Designing a minibinder against a STAS/SEC14 domain protein

The target is a STAS/SEC14 domain-containing protein from Xanthocytophaga, possibly just one domain of it.

Target sequence: MKILEEKFVNIDYDAASATLIQTWLGFISSENFRSAIDKTVDISREKNVRAIISDTSQLSIVRREDTEYAASVMPELIQNGLKKMAFVLSENAFAQMSVKNFSTQTREKVEENELVKHFTSMELATKWINSVS

Its site combines a helical surface bearing A93, F94, M97 and K100 with loops carrying F27, I61, R63 and N92. The 84-residue binder meets it through helices 3 and 4 and the loop between them.

Starting binder: GFEKKRKKLEKEVKAAGGGFGEVFDAIMARYDALSDKNKKAFEKIFDKILKDAKEFPFDEPEMYGFILDALDFFVKKYEEEDAQ

Computed backbone of the complex, before any changes:
């Protein structure tokens, strides 16, 4: 099910696995990124979202302030049922830094150590998401 | 070579002002202390960072801020690898 389709992001929901899939594309302005994060929170209030796959393989960069914004919504996502978040990594150096910034910022806000994991492919991420449901 | 690219970026970040030159010098001092293996690894990622930054739609001061953040991130990574 398509939730959002924009130049900078696709968001899809798979009801069978209760998984939200974010596919990030290129450089994303603060306004656009935060709007996509707000949409993710809105969906978590309306649907069962137990897992997120964040595909960053085509991402360029997200500013440290914007990764902080994304980390700040993690407590609500967890309260609404989020159990796992998987990143599909990029070869882009700035995208790798952005993902690490988010992961560090999230650990500062939530106690769940096994919430966030990183993978080299969508296939591996999907396998992990489904391995304990 | 790497030394030519290092000197070119040094010149650019010092010209940009705002303390960027001091940040760059500190990062490069940490690079100088890396093992030979991890110096070579850092040199490769240095090239990749500069290449990836060319795709940015940023003004030059903001671009240098991102470049320095990435260089700091990766020099720290290789310091940690040397300490293992």

All structures and binding effects here, however plausible, are computed rather than measured. Mutations are always in the binder, and each variant is built from and compared with the reference, the best design so far.

Q: How does I49F+D52L+I67L fare?

A: It ranks far lower, with no reliable placement on the target. In the reference, helix 3 residues I49 and D52 touch target F94, which I67 only grazes. D52 also hydrogen-bonds to the backbone of target A93, something a leucine side chain cannot do.

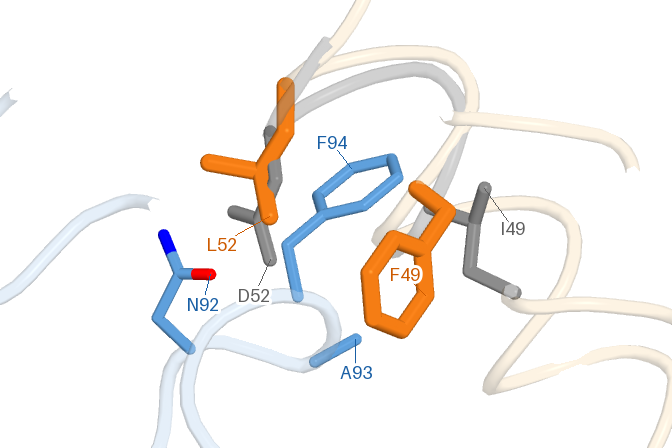
D52L and I49F overlaid on the earlier pose near target N92, A93 and F94, with old side chains gray, new ones orange and target residues blue. The close-ups each come from a single predicted structure, whose polar contacts are dashed; a bond that most other predictions lack is treated as absent in the text.

Q: What comes of F58G+F73Y+F74M?

A: The calculation strongly disfavors it, and its pose is uncertain. The original phenylalanines meet target F27 from the loop (F58), and target M97, K100 and A93 from helix 4 (F73 and F74). Disturbing both regions may cost too much nonpolar contact.

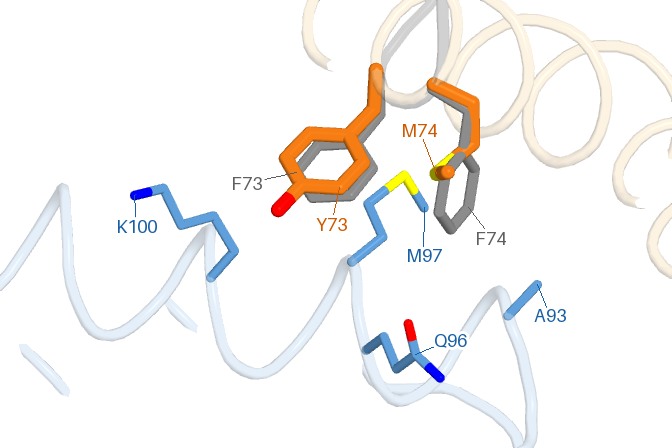
F73Y and F74M overlaid on the earlier pose near target A93, Q96, M97 and K100.

Q: And P57V+F66Q+D69I?

A: It is predicted to bind much worse, and no dependable complex emerges. Binder P57 lay against target F27, F66 against target I61 and R63, and D69 just reached target M97. Losing a rigid proline or an aromatic ring could matter, but the effects cannot be separated.

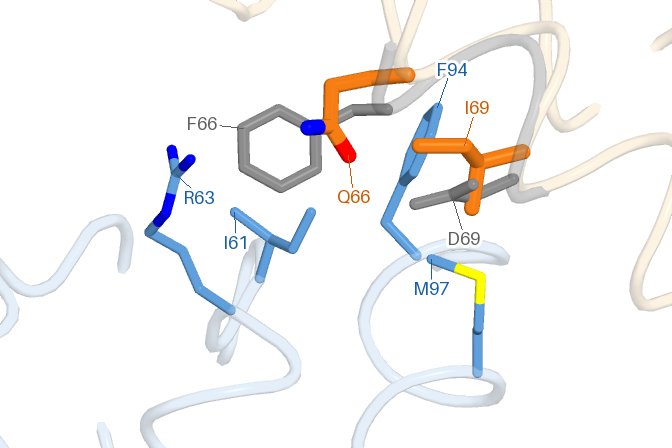
F66Q and D69I with target I61, R63, F94 and M97.

Q: What does F73M do alone in helix 4?

A: It ranks lower. Methionine keeps the contacts with target M97 and K100 and adds target Q96, while binder F66 reaches target F94. These gains do not explain the result; perhaps a rigid ring fits better than a flexible chain.

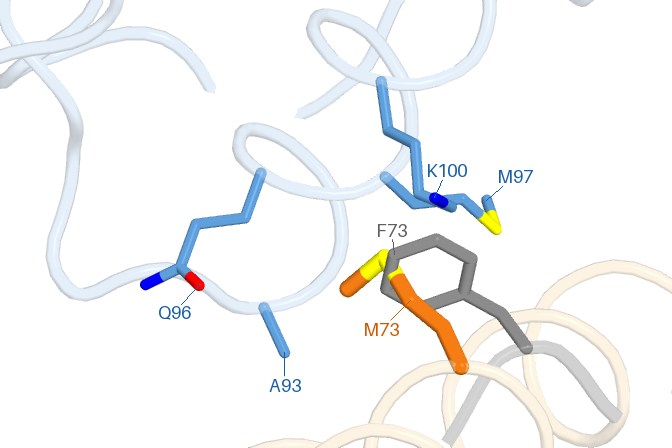
F73M with target A93, Q96, M97 and K100.

Q: How does D52L+F58Q+D69F compare?

A: It is computed to be highly unfavorable, with no trustworthy pose. It removes the aspartate that bonds to target A93 and the ring beside target F27, and adds bulk near target M97. Any of these might contribute.

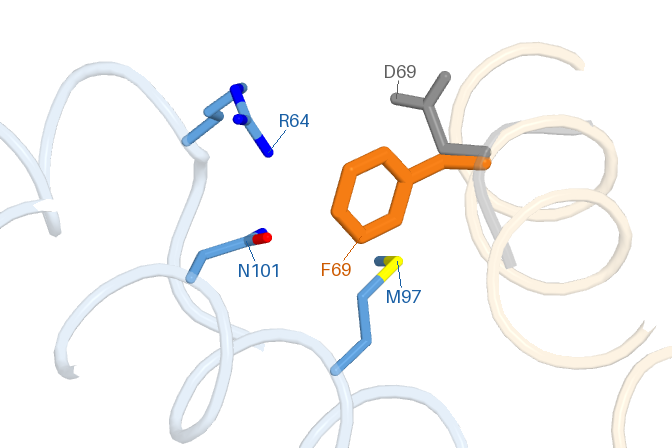
D69F overlaid on the earlier pose near target R64, M97 and N101.

Q: What about D69E, in helix 4?

A: It is predicted to bind much better and becomes the reference. Aspartate only brushed target M97, whereas glutamate rests against it and forms a salt bridge with target R64. The extra methylene probably brings the same negative charge within reach of the arginine.

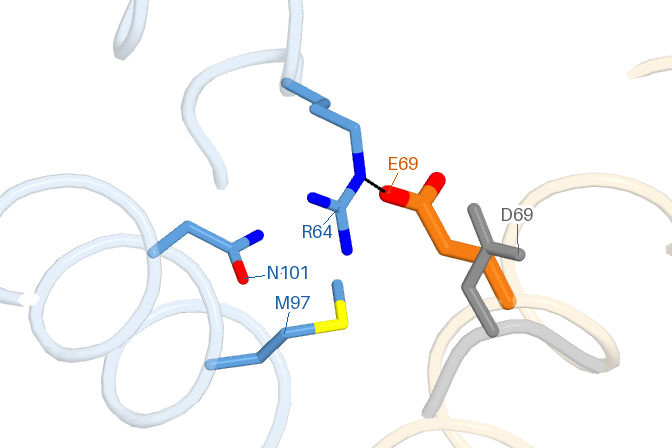
D69E with target R64, M97 and N101.

Q: What follows from P57G, in the loop?

A: The variant ranks far lower. Proline's light touch on target F27 disappears, as do binder F58's contact with F27 and E69's bridge to target R64, although binder F56 gains target S60. Such widespread changes suggest that proline helps hold the loop's shape.

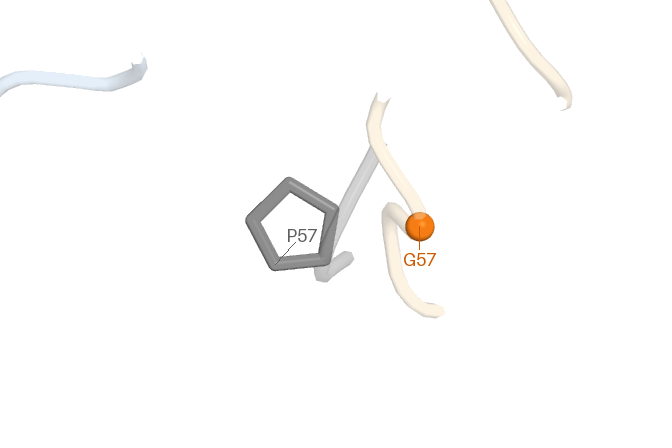
P57G with the old binder overlaid on the new pose and no target residue close enough to draw.

Q: How is D52I+F58V+F74L judged?

A: It is heavily disfavored by the calculation, which finds no convincing placement. The original residues met target N92, A93, F94 and F27. The aliphatic replacements offer neither aspartate's hydrogen bond nor broad aromatic faces, though no single cause is isolated.

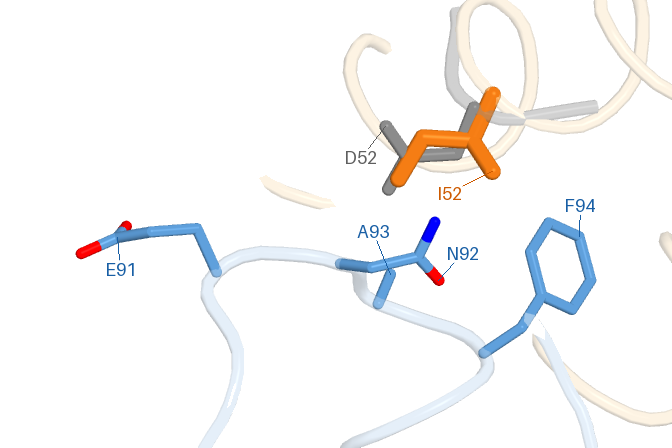
D52I overlaid on the earlier pose near target E91, N92, A93 and F94.

Q: Where does D25E+E55T+F58K land?

A: It ranks higher and becomes the reference, keeping E69. Position 25, in helix 2, has no lasting target contact before or after. At the end of helix 3, T55 hydrogen-bonds to target S60, where E55 had no steady partner. K58 gives up target F27, but binder E60 and F66 now touch that ring. F58 is thus replaceable in this setting, though the credit belongs to the combination.

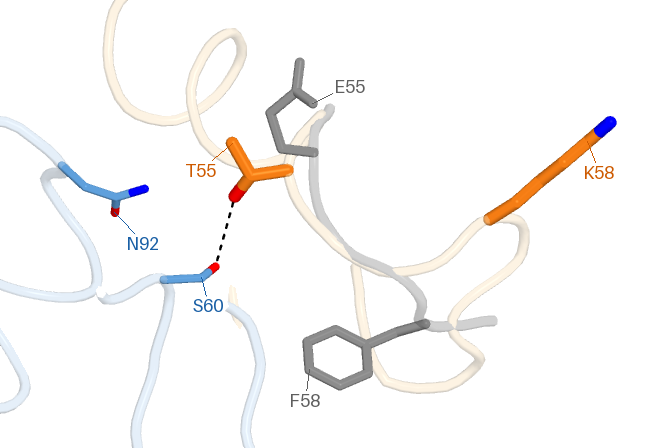
F58K and E55T with target S60 and N92, the old binder overlaid on the new pose.

Q: What happens with the reversal T55E?

A: It ranks about the same, so T55 stays. Glutamate hydrogen-bonds to target N92 instead of S60, and binder K48 loses a contact with target E91. Either polar residue seems to serve, so threonine alone is unlikely to explain the previous gain.

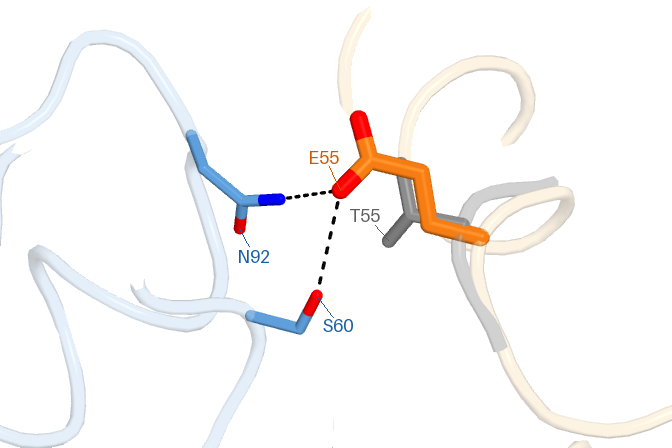
T55E with target S60 and N92.

Q: And T55E+F66L+E69D?

A: This variant is predicted to bind far worse. Binder E55 bonds to target S60 and N92, but L66 only skims target I61, R63 and F94, and both it and binder E60 lose target F27. D69 keeps target M97 without bridging to R64. Since T55E alone is about neutral, the shorter helix 4 side chains are the likely cause.

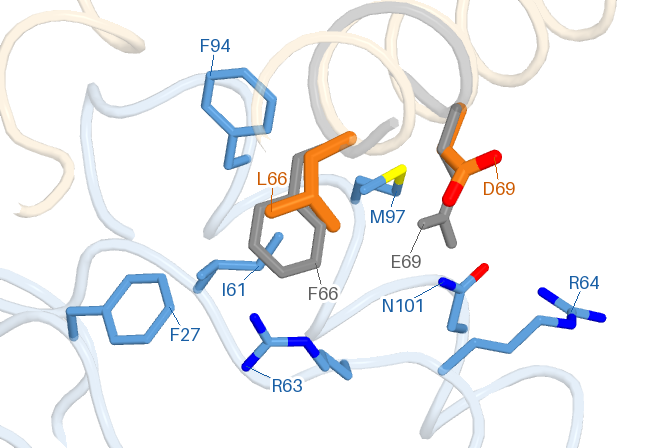
F66L and E69D with target F27, I61, R63, R64, F94, M97 and N101.

Q: What is the result of E69T+F73Y+F74L?

A: It ranks far lower, and its position on the target is unresolved. All these mutations alter the face of helix 4 that met target A93, M97 and K100. Neutral threonine also cannot form the salt bridge to target R64, a plausible part of the loss.

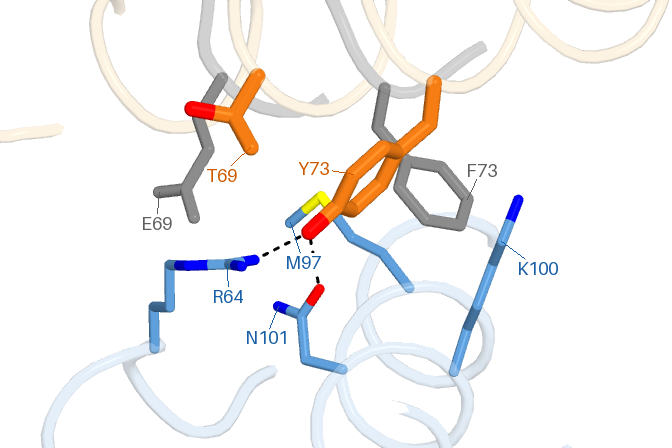
F73Y and E69T with target R64, M97, K100 and N101.

Q: How does F66I do alone?

A: It is computed to be unfavorable. Isoleucine keeps target F27 and R63 but trades I61 for F94, and binder F56 also loses target I61. A flat ring probably covers this patch better than a smaller, branched side chain.

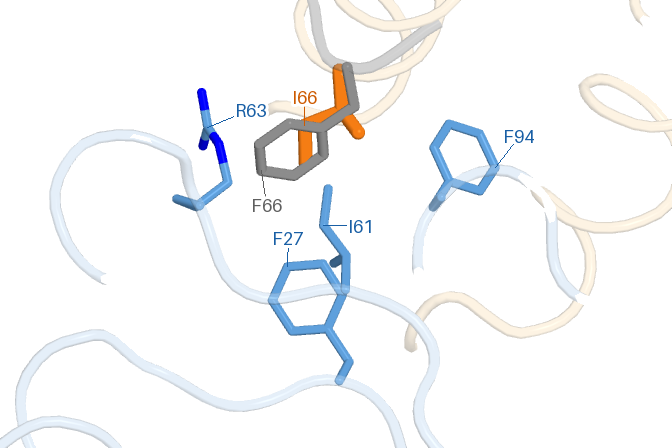
F66I with target F27, I61, R63 and F94.

Q: What about D52N+F56H+E69K?

A: The calculation disfavors it by a wide margin and cannot place it reliably. Asparagine removes the charge near the backbone of target A93, and histidine is more polar than the loop ring that touched target F27, I61 and F94. Lysine may also be repelled by target R64.

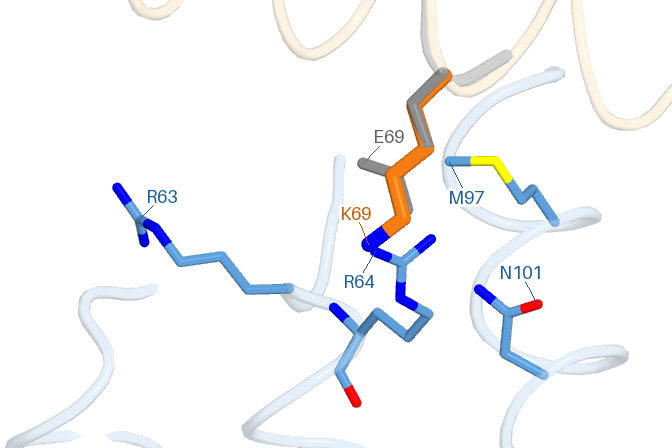
E69K overlaid on the earlier pose near target R63, R64, M97 and N101.

Q: What does E62Y do in the loop?

A: It is predicted to bind worse. Glutamate formed a salt bridge with target R63, which tyrosine scarcely reaches. The arginine appears to prefer an opposite charge here to an aromatic neighbor.

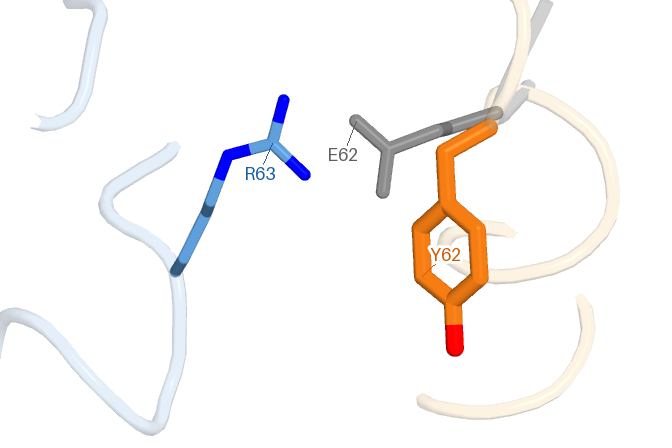
E62Y with target R63.

Q: How does D52F+A70V+F73L compare?

A: It ranks far lower, without a credible pose. Phenylalanine cannot make D52's bond to target A93, valine may crowd target F94 and M97 where A70 sat, and leucine offers less surface to target M97 and K100. Their separate shares are unknown.

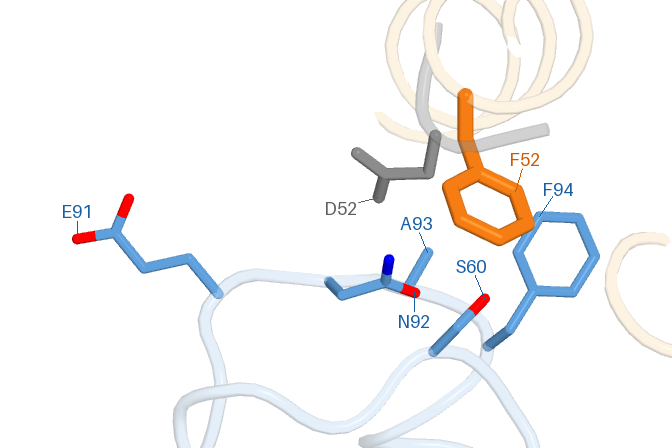
D52F overlaid on the earlier pose near target S60, E91, N92, A93 and F94.

The best design overall is D25E+E55T+F58K+D69E. It ranks far higher than the start, and its interface is predicted with confidence.

Final binder: GFEKKRKKLEKEVKAAGGGFGEVFEAIMARYDALSDKNKKAFEKIFDKILKDAKTFPKDEPEMYGFILEALDFFVKKYEEEDAQ

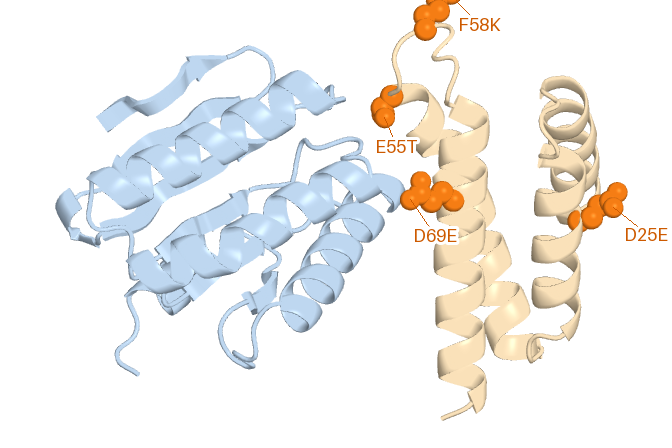
The final complex, with the target pale blue, the binder pale orange and side chains that differ from the start as orange spheres.

The predictions favor a nonpolar interface with acids that reach the target's arginines: binder E69 for R64 and E62 for R63. Length matters at 69, where glutamate far outranks aspartate. They also favor phenylalanine at binder 66, against target F27, I61 and R63, and at 73, against target M97 and K100, with proline at 57 apparently shaping the loop. Binder 55 accepts threonine or glutamate, and 58 need not be aromatic.

Binder I49, A53, F56 and A70 surround target F94, while D52 and F74 meet target A93. Keeping them is prudent, though none was changed alone; every variant replacing D52 ranks far lower, but each carries other mutations. The calculations argue against shortening or removing the acids that pair with the arginines, swapping the rings at 66 and 73 for aliphatic chains, or putting glycine at 57.